Binding the strands and loops of fatty acid-binding protein 12

How does an antibody grip a surface where small hydrophobic patches lie among charged and polar side chains? This site on fatty acid-binding protein 12, made mostly of strands and loops, poses that problem: covering the patches means also accommodating their water-loving neighbours. All structures and effects on binding described here are computed by a model, and none is measured.

The target sequence is: MIDQLQGTWKSISCENSEDYMKELGIGRASRKLGRLAKPTVTISTDGDVITIKTKSIFKNNEISFKLGEEFEEITPGGHKTKSKVTLDKESLIQVQDWDGKETTITRKLVDGKMVVESTVNSVICTRTYEKVSSNSVSNS

The starting antibody is: VH: EVKLEESGGGLVQPGGSMKLSCAASGFRFEFFRMDWVRQSPEKGLEWVAEIKPMVYSYATNYAESVKGRFTISRDDSRSVVYLQMNNLKPEDTGIYYCTGSRLNYWGQGTTLTVSS VL: DIVLTQSPASLAVSLGQRATISCRASESVTDDFSNGLNWFQQKAGQPPKFLIYAASKLHSGVPARFSGSGSGTDFSLIIHPVEEDDTAVYFCQQWLSLPLTFGGGTKLEIK

The two are predicted to dock like this:
Amino acid sequence: MIDQLQGTWKSISCENSEDYMKELGIGRASRKLGRLAKPTVTISTDGDVITIKTKSIFKNNEISFKLGEEFEEITPGGHKTKSKVTLDKESLIQVQDWDGKETTITRKLVDGKMVVESTVNSVICTRTYEKVSSNSVSNS
Amino acid sequence: EVKLEESGGGLVQPGGSMKLSCAASGFRFEFFRMDWVRQSPEKGLEWVAEIKPMVYSYATNYAESVKGRFTISRDDSRSVVYLQMNNLKPEDTGIYYCTGSRLNYWGQGTTLTVSS
Amino acid sequence: DIVLTQSPASLAVSLGQRATISCRASESVTDDFSNGLNWFQQKAGQPPKFLIYAASKLHSGVPARFSGSGSGTDFSLIIHPVEEDDTAVYFCQQWLSLPLTFGGGTKLEIK
Repeated sequence: MIDQLQGTWKSISCENSEDYMKELGIGRASRKLGRLAKPTVTISTDGDVITIKTKSIFKNNEISFKLGEEFEEITPGGHKTKSKVTLDKESLIQVQDWDGKETTITRKLVDGKMVVESTVNSVICTRTYEKVSSNSVSNS
Repeated sequence: EVKLEESGGGLVQPGGSMKLSCAASGFRFEFFRMDWVRQSPEKGLEWVAEIKPMVYSYATNYAESVKGRFTISRDDSRSVVYLQMNNLKPEDTGIYYCTGSRLNYWGQGTTLTVSS
Repeated sequence: DIVLTQSPASLAVSLGQRATISCRASESVTDDFSNGLNWFQQKAGQPPKFLIYAASKLHSGVPARFSGSGSGTDFSLIIHPVEEDDTAVYFCQQWLSLPLTFGGGTKLEIK
């Protein structure tokens, strides 16, 4: 599972991001910037450490962690959170403690695409990523 | 729409047992910690217990006043939270609320009365 | 345990005016991760209803006439302008450490 998620992925669609950002208390100006973002995500491993780098036109972010171990991260908005990532049979599951709110981010493969589902309360945001090919012999 | 619906309250003698249930819908129940909170005229709102989602290995925590007597549990496949209450005391009397997602959601409550 | 003390215990406010409710914590409910103070509204015969989280952020669907402020040990809930529908008991609640604790409540009534 983790091996298949490794690589660089580019966002090709996003559903319901406005309502998700509202539920997190993100202001209108920041929500407008967020809607314009088409992030690129790179997932890699080094031993038992997983690194997820997110790049966008507005902000870059990077987290490194071991499965099952709590870690601190700083959101693109500069807010400190506590996170934990576990592997379910089909999904990489991240929970974040967001200023009194809980968010869950799941990442899994569906038909060769990475589907990332972010959940807070009853609000679900879904972003789909396609693997990046440069000189590509790596996918077909 | 999120719904939490408690059941199982009633009248019970001191030393007795009761099991509460809370049926949840309208959200991804398996992702959220769930809590029981009770309310009485004497003590107001009082947190009772929490159970964390699978990502935290379903870890539980209890108020000191109920530790060893109450057990919180959950069934993610049925989206139900339970509270098993043993060795009940008159001071356990109150309205018991099921709550979810760090007290963002509340049920209507079920009344427990512990009286001779 | 973190004790939350609300003042006043009851408050009567004219329609359209400002109501201010205070909550004081026995130790800080703010750390590097959270401003861990919430506000709830409870109308007669109903469960508590979530109003404000992180001291100042409105829960979804809460009117803008509700506002909150504070950090550390001192917090306020302000309702302006007060409307007839605001008759209720208001509770502060901290999420920073277990056990979770609630204030004793402030009863708001409209004159």

Antibody residues are marked HC (heavy chain) or LC (light chain), and unmarked residues belong to the target. Numbering runs sequentially along each chain, without an antibody numbering scheme. Each step mutates the parent sequence, meaning the best design so far, and is judged against it.

1. Q: HC Tyr105, in CDR-H3, rests on Asn121 and hydrogen-bonds to the Ser122 backbone, while LC Ser34 grazes Asp99 and Gly100. With histidine in place of HC Tyr105 and threonine in place of LC Ser34, is a firmer hold predicted? A: Yes, firmer, and this becomes the parent sequence. Histidine stays against Asn121 without the Ser122 bond, and threonine touches as lightly as serine did. HC Phe32 gains contact with Glu102 and Val120, so improved packing nearby may be responsible, though neither mutation can be credited alone.

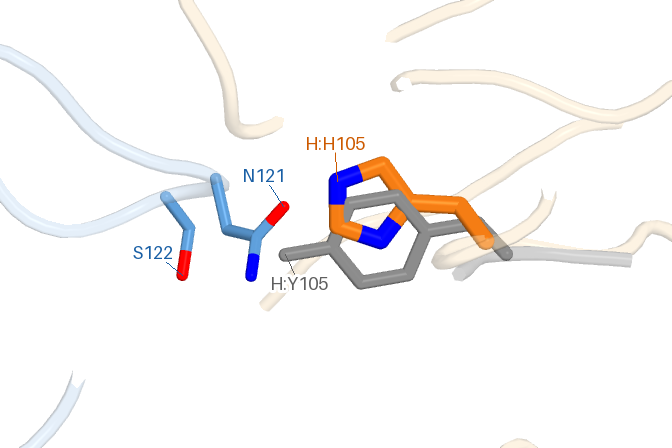
Histidine in place of HC Tyr105 near Asn121 and Ser122, with the old side chain gray, the new one orange and target residues blue. Dashes in these pictures mark polar contacts in a single prediction; a bond that most other predictions lack is treated as absent in the text.

2. Q: HC Phe31, in CDR-H1, covers Thr104 and Thr106, and LC Trp95, in CDR-L3, lies on Gly100. Are leucine in place of HC Phe31 and phenylalanine in place of LC Trp95 favourable for predicted binding? A: They are neutral, so the parent sequence stays. Leucine keeps only Thr104, while phenylalanine touches both Asp99 and Gly100. Smaller hydrophobic side chains seem tolerable here.

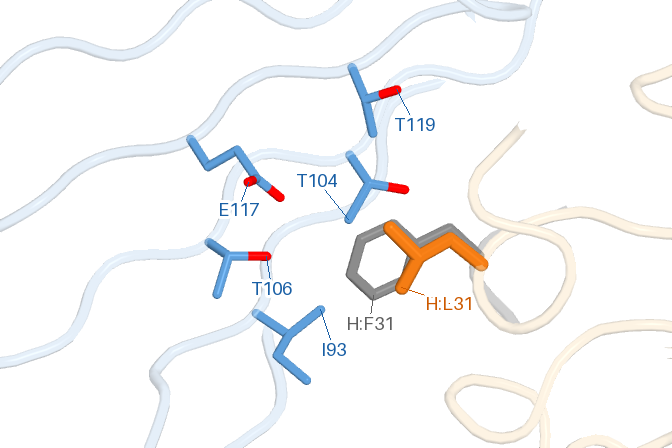
Leucine in place of HC Phe31, with Thr104, Thr106 and Thr119.

3. Q: HC Arg28 forms a salt bridge with Glu117 and lies across Thr119 and Ile124. HC Arg102 pairs with Asp97 and makes backbone hydrogen bonds at Gly100 and Glu102. Are glutamate in place of HC Arg28 and tyrosine in place of HC Arg102 a help, a hindrance or neither? A: A large predicted hindrance. The model cannot place the antibody reliably, so new contacts are unknown. Removing two salt bridges and bringing an acid toward Glu117 is a plausible cause.

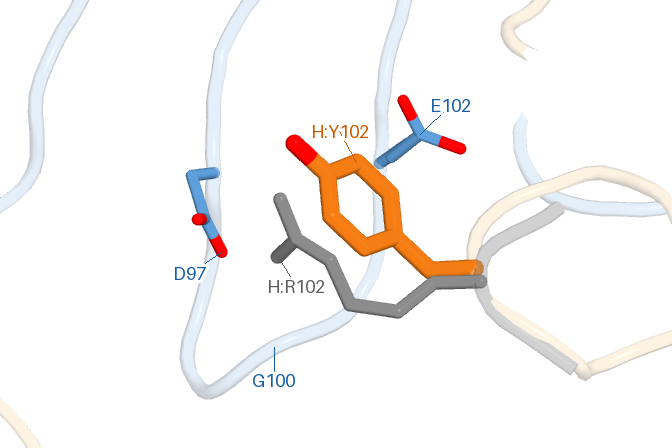
Tyrosine in place of HC Arg102, overlaid on the parent pose with Asp97, Gly100 and Glu102.

4. Q: HC Met54, in CDR-H2, touches Asp88, and LC Lys57, in CDR-L2, pairs with Asp99. Would threonine in place of HC Met54 and arginine in place of LC Lys57 tighten the modelled grip? A: No, it is about as firm as before, and neither is kept. Threonine has no lasting contact, while arginine preserves the salt bridge and adds a hydrogen bond to the Leu24 backbone. Either positive side chain appears to suit Asp99.

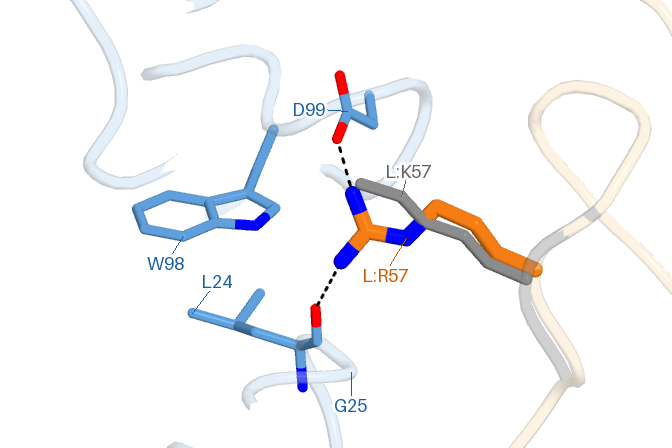
Arginine in place of LC Lys57, with Leu24 and Asp99.

5. Q: HC Phe27 sits against Ser122, and LC Phe33, in CDR-L1, spreads over Glu72, Lys80, Thr81 and Lys82. Are leucine in place of HC Phe27 and proline in place of LC Phe33 favourable? A: No, the prediction is strongly unfavourable. Leucine only brushes Asn121, and proline keeps just Lys80. HC Phe32 and HC Ser101 also lose their contacts with Asn121, suggesting a looser hold on that target loop.

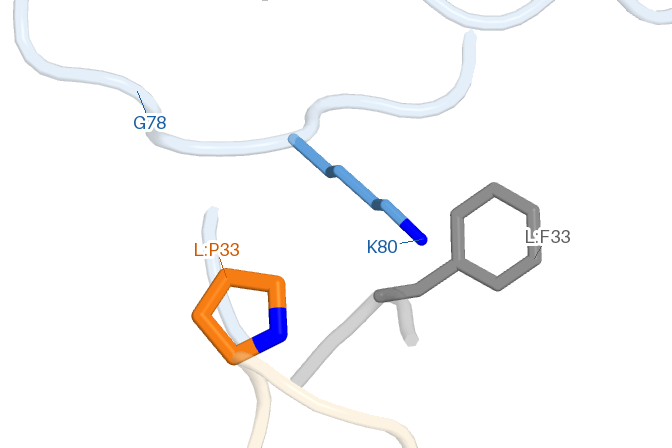
Proline in place of LC Phe33 near Gly78 and Lys80, with the old antibody overlaid on the new pose.

6. Q: HC Arg28 contacts Glu117, Thr119 and Ile124, HC Phe31 covers Thr104 and Thr106, and LC Trp95 meets Gly100. What is the verdict on proline in place of HC Arg28, leucine in place of HC Phe31 and phenylalanine in place of LC Trp95? A: A hindrance to predicted binding. The last two mutations are neutral together in step 2, which points to the proline. It still touches Thr119 and Ile124 but cannot pair with Glu117, so the missing charge, perhaps with a stiffened backbone, is the likely cost.

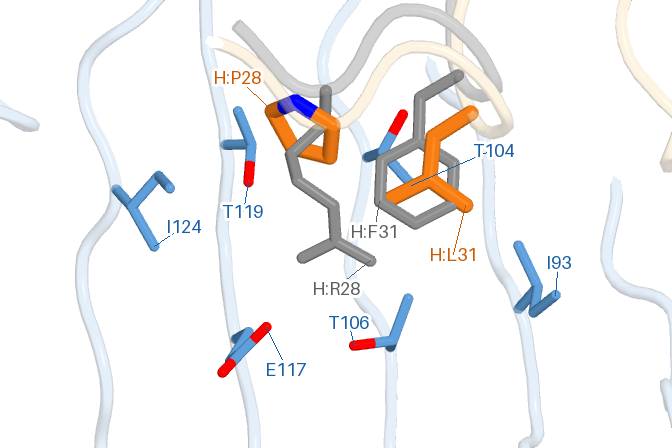
Leucine in place of HC Phe31 and proline in place of HC Arg28, with Thr104, Thr106, Glu117, Thr119 and Ile124.

7. Q: HC Phe27 meets Ser122, HC Arg28 pairs with Glu117, and HC Tyr56 leans on Lys84 and Val95. Would the antibody hold more firmly with tyrosine in place of HC Phe27, phenylalanine in place of HC Arg28 and tryptophan in place of HC Tyr56? A: No, the predicted hold is far weaker, and no dependable pose emerges. The Glu117 partner is again missing, though the added bulk could also contribute.

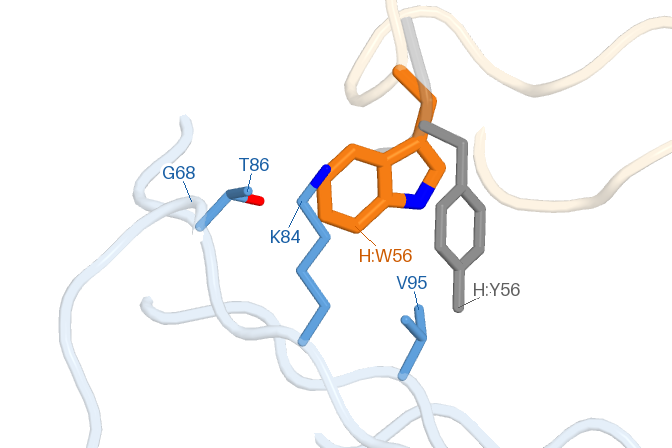
Tryptophan in place of HC Tyr56, overlaid on the parent pose with Lys84, Thr86 and Val95.

8. Q: HC Arg28 supplies both charge and packing around Glu117, whereas LC Asp32 hardly reaches Lys80. Are glycine in place of HC Arg28 and methionine in place of LC Asp32 favourable? A: No, they are predicted to be very unfavourable, and the binding position is uncertain. Glycine offers neither charge nor side-chain packing, making it the likelier cause, although methionine is not tested separately.

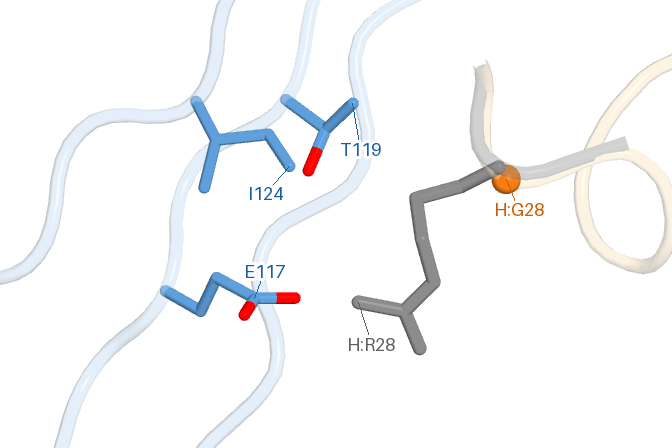
Glycine in place of HC Arg28, overlaid on the parent pose with Glu117, Thr119 and Ile124.

9. Q: HC Gly26 skims Ser122, and LC Phe33 covers Glu72 and Lys80 through Lys82. Do serine in place of HC Gly26 and methionine in place of LC Phe33 help, hinder or do neither? A: They hinder predicted binding. Methionine keeps all of the ring's partners, but serine makes no stable contact and neighbouring HC Phe27 leaves Ser122. Glycine may permit a CDR-H1 backbone shape that serine disfavours.

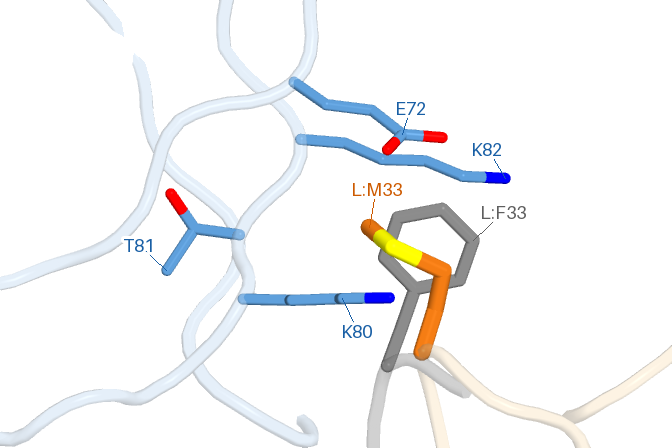
Methionine in place of LC Phe33, with Glu72, Lys80, Thr81 and Lys82.

10. Q: HC Arg102 pairs with Asp97, and HC Asn104 hydrogen-bonds to Lys101 and Asn121. LC Tyr53, in the framework, bonds to the Leu24 backbone and rests on Asp99 and Lys101. Do isoleucine in place of HC Arg102, leucine in place of HC Asn104 and glutamine in place of LC Tyr53 give a firmer hold? A: No, a much weaker one is predicted, with no trustworthy pose. Hydrocarbon side chains cannot replace those CDR-H3 polar bonds and glutamine lacks a flat ring, but the separate costs are unknown.

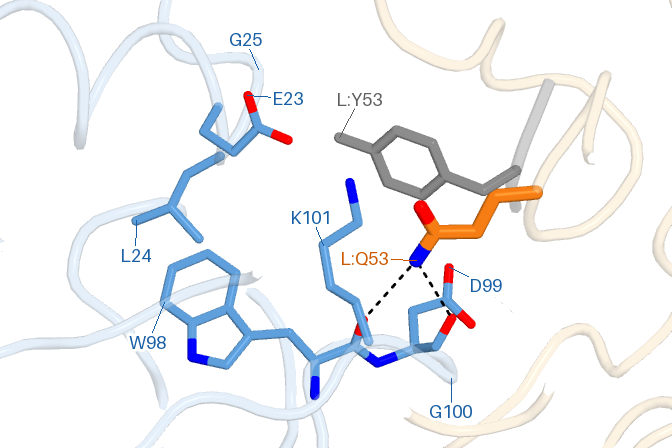
Glutamine in place of LC Tyr53, with Leu24, Asp99 and Lys101.

11. Q: HC Met34 and HC Pro53 make no regular target contact, and HC His105 rests on Asn121. Are proline in place of HC Met34, arginine in place of HC Pro53 and tyrosine in place of HC His105 favourable? A: No, the model finds them strongly unfavourable. Yet arginine bonds to Glu102 and Thr104, and tyrosine to Ser122. The new proline, still off the target, may distort CDR-H1, since HC Arg28, HC Phe31 and HC Phe32 each lose a contact.

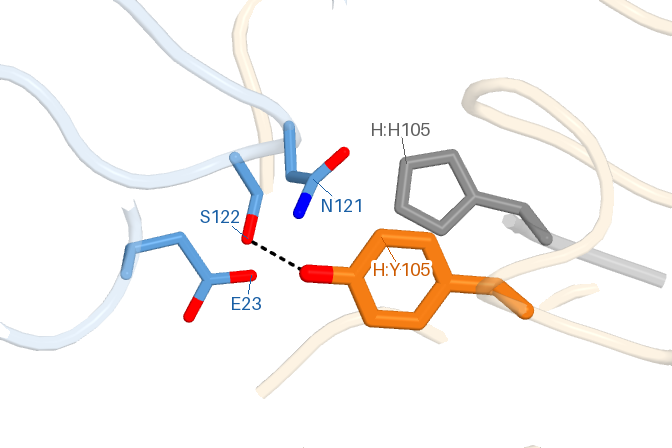
Tyrosine in place of HC His105, with Asn121 and Ser122.

12. Q: HC Phe31 covers Thr104 and Thr106, HC Pro53 stands clear of the target, and LC His59 hydrogen-bonds to Lys101. What is the verdict on leucine in place of HC Phe31, asparagine in place of HC Pro53 and asparagine in place of LC His59? A: A predicted help, and all three enter the parent sequence. Leucine touches both threonines and gains a backbone hydrogen bond with Thr104. HC Asn53 grazes Val95, and LC Asn59 keeps the Lys101 bond. Removing proline may let CDR-H2 settle differently, as HC Val55 reaches Ile93 and HC Tyr56 bonds to Glu70, but no mutation is isolated.

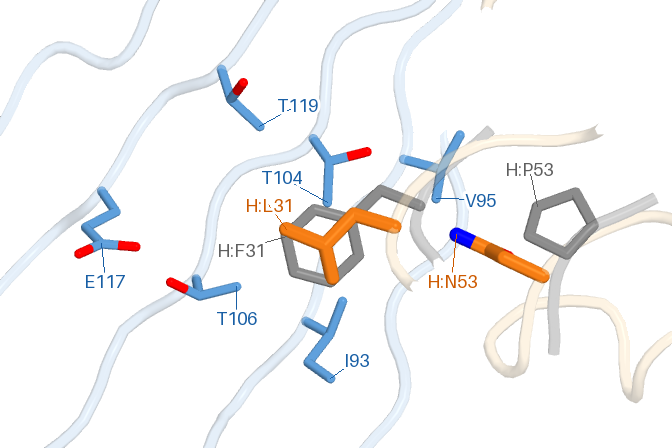
Leucine in place of HC Phe31 and asparagine in place of HC Pro53, with Ile93, Val95, Thr104 and Thr106.

13. Q: HC Phe27 touches Ser122, HC Leu103 has no consistent contact, and LC Phe33 covers Glu72 and Lys80 through Lys82. With tyrosine in place of HC Phe27, phenylalanine in place of HC Leu103 and serine in place of LC Phe33, is the modelled hold firmer? A: Yes, and this becomes the parent sequence. Tyrosine keeps Ser122, while neither other new residue settles on the target. HC Arg33 gains a salt bridge with Asp97, and LC Ala54 and LC Ser60 pack against Asp99 and Glu23. These indirect gains may outweigh the abandoned patch, but which mutation produces them is unclear.

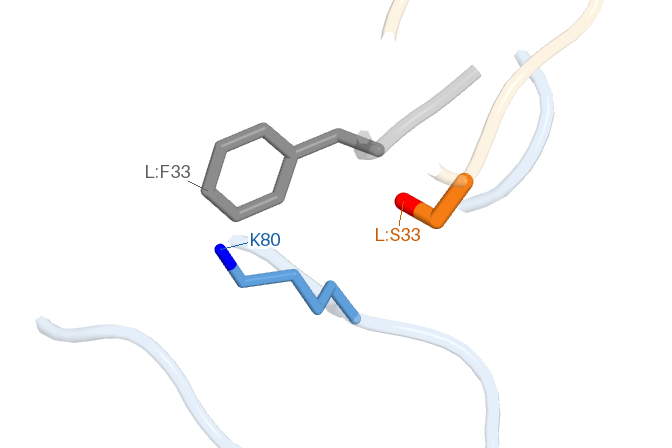
Serine in place of LC Phe33 near Lys80, with the old antibody overlaid on the new pose.

14. Q: HC Phe32 lies on Glu102, Thr119 and Val120. HC Arg102 now rests on Gly100 and Lys101, bonding to the Gly100 backbone, and LC Ser60 bonds to Glu23. Are lysine in place of HC Phe32, glutamate in place of HC Arg102 and glycine in place of LC Ser60 favourable? A: No, predicted binding falls sharply. Lysine bonds to the Glu102 backbone but loses the ring's packing, and glycine scarcely reaches Glu23. The new glutamate sits close to Glu102, and HC Arg33 loses both its salt bridges. Charge repulsion and lost packing probably both contribute.

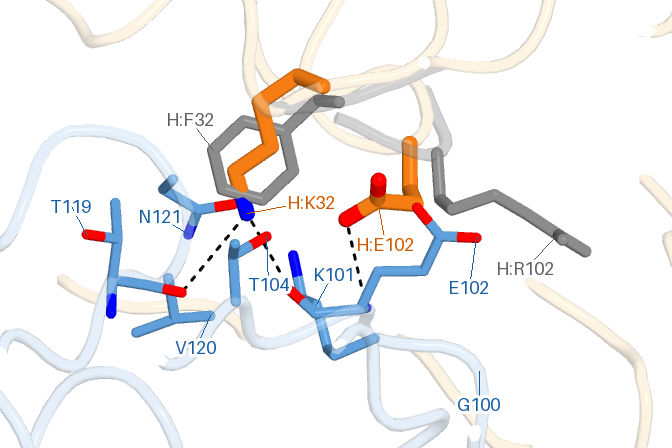
Lysine in place of HC Phe32 and glutamate in place of HC Arg102, with Gly100, Lys101, Glu102, Thr119 and Val120.

15. Q: HC Tyr27 meets Ser122, LC Ser33 is off the target, and LC Tyr53 lies against Asp99 and Lys101. Are serine in place of HC Tyr27, leucine in place of LC Ser33 and glutamate in place of LC Tyr53 a help, a hindrance or neither? A: A major predicted hindrance, leaving the pose unresolved. Losing two contacting rings and putting an acid near Asp99 could each be responsible.

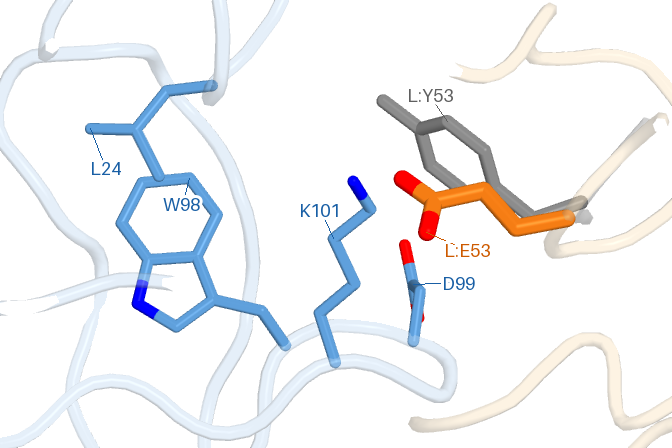
Glutamate in place of LC Tyr53, with Trp98, Asp99 and Lys101.

16. Q: HC Arg33 pairs with both Asp97 and Glu102, and HC Arg102 holds Gly100 and Lys101. Would proline in place of HC Arg33 and asparagine in place of HC Arg102 strengthen the hold? A: No, it is predicted to be far weaker, and the model finds no convincing placement. The acidic patch loses two nearby positive charges, which probably explains much of the decline.

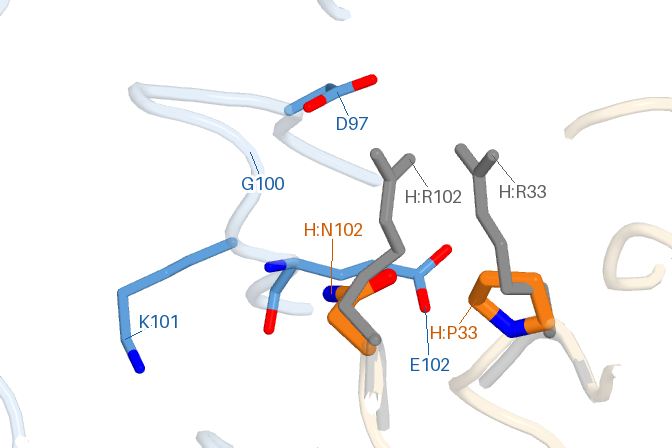
Asparagine in place of HC Arg102 and proline in place of HC Arg33, overlaid on the parent pose with Asp97, Gly100, Lys101 and Glu102.

17. Q: HC Leu31 packs and bonds at Thr104, HC Ser101 hydrogen-bonds to Asn121, and LC Ala54 touches Asp99. Are glutamine in place of HC Leu31, asparagine in place of HC Ser101 and serine in place of LC Ala54 favourable? A: No, the prediction is much worse. Glutamine keeps Thr104 and adds a bond to Thr119, asparagine bonds to the Asn121 backbone, and serine stays on Asp99. Elsewhere, contacts with Val120, Thr86 and Glu70 disappear, but these changes do not clearly explain so large a drop.

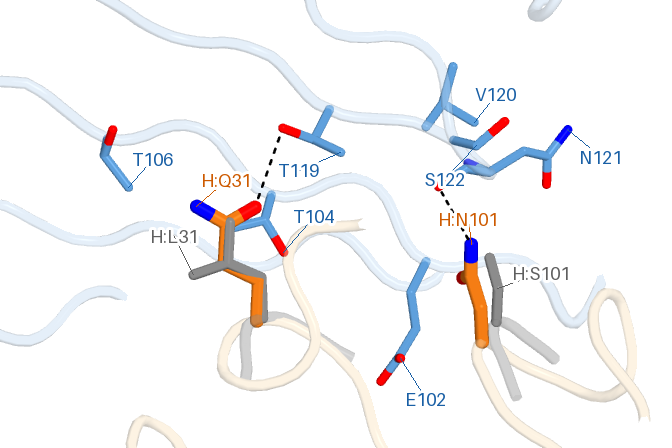
Glutamine in place of HC Leu31 and asparagine in place of HC Ser101, with Thr104, Thr119 and Asn121.

The best design is the one from step 13, which also carries the mutations of steps 1 and 12. It is predicted to bind far better than the starting antibody, and its interface is modelled with confidence.

Its sequence is: VH: EVKLEESGGGLVQPGGSMKLSCAASGYRFELFRMDWVRQSPEKGLEWVAEIKNMVYSYATNYAESVKGRFTISRDDSRSVVYLQMNNLKPEDTGIYYCTGSRFNHWGQGTTLTVSS VL: DIVLTQSPASLAVSLGQRATISCRASESVTDDSTNGLNWFQQKAGQPPKFLIYAASKLNSGVPARFSGSGSGTDFSLIIHPVEEDDTAVYFCQQWLSLPLTFGGGTKLEIK

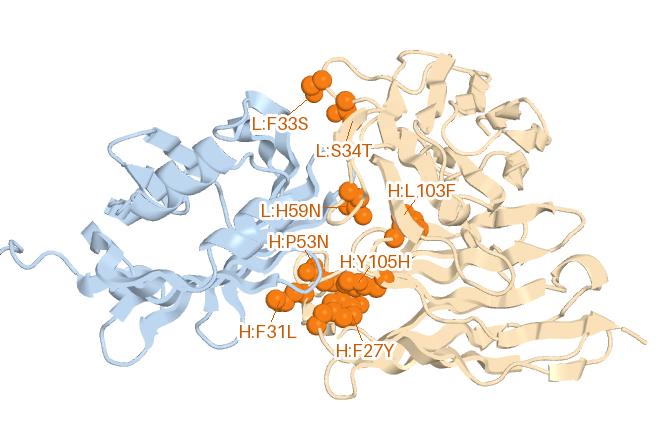
The final complex, with the target pale blue, the antibody pale orange and side chains that differ from the start as orange spheres.

What does this target want? The predictions favour positive side chains facing its acids: HC Arg28 at Glu117, HC Arg33 at Asp97 and Glu102, and lysine or arginine at LC 57 for Asp99. They also favour HC Arg102 along Gly100 and Lys101. Every variant replacing HC Arg28 or HC Arg102 fares worse, although each carries other mutations too.

Between these charges, the favoured design uses rings and hydrophobic side chains: HC Tyr27 on Ser122, HC Leu31 on Thr104, HC Phe32 on Thr119 and Val120, HC Val55 and HC Tyr56 around Val95, and LC Tyr53 on Asp99 and Lys101. Compact polar residues supply hydrogen bonds, with HC Ser101 and HC Asn104 at Asn121, LC Asn59 at Lys101 and LC Ser60 at Glu23. Covering the Lys80 patch appears optional.

The predictions argue against acids near Glu117, Glu102 or Asp99, new prolines in or beside CDR-H1, and giving up the rings at HC 27, HC 32 and LC 53. An added hydrogen bond is no guarantee of predicted improvement, especially when established contacts are lost alongside it.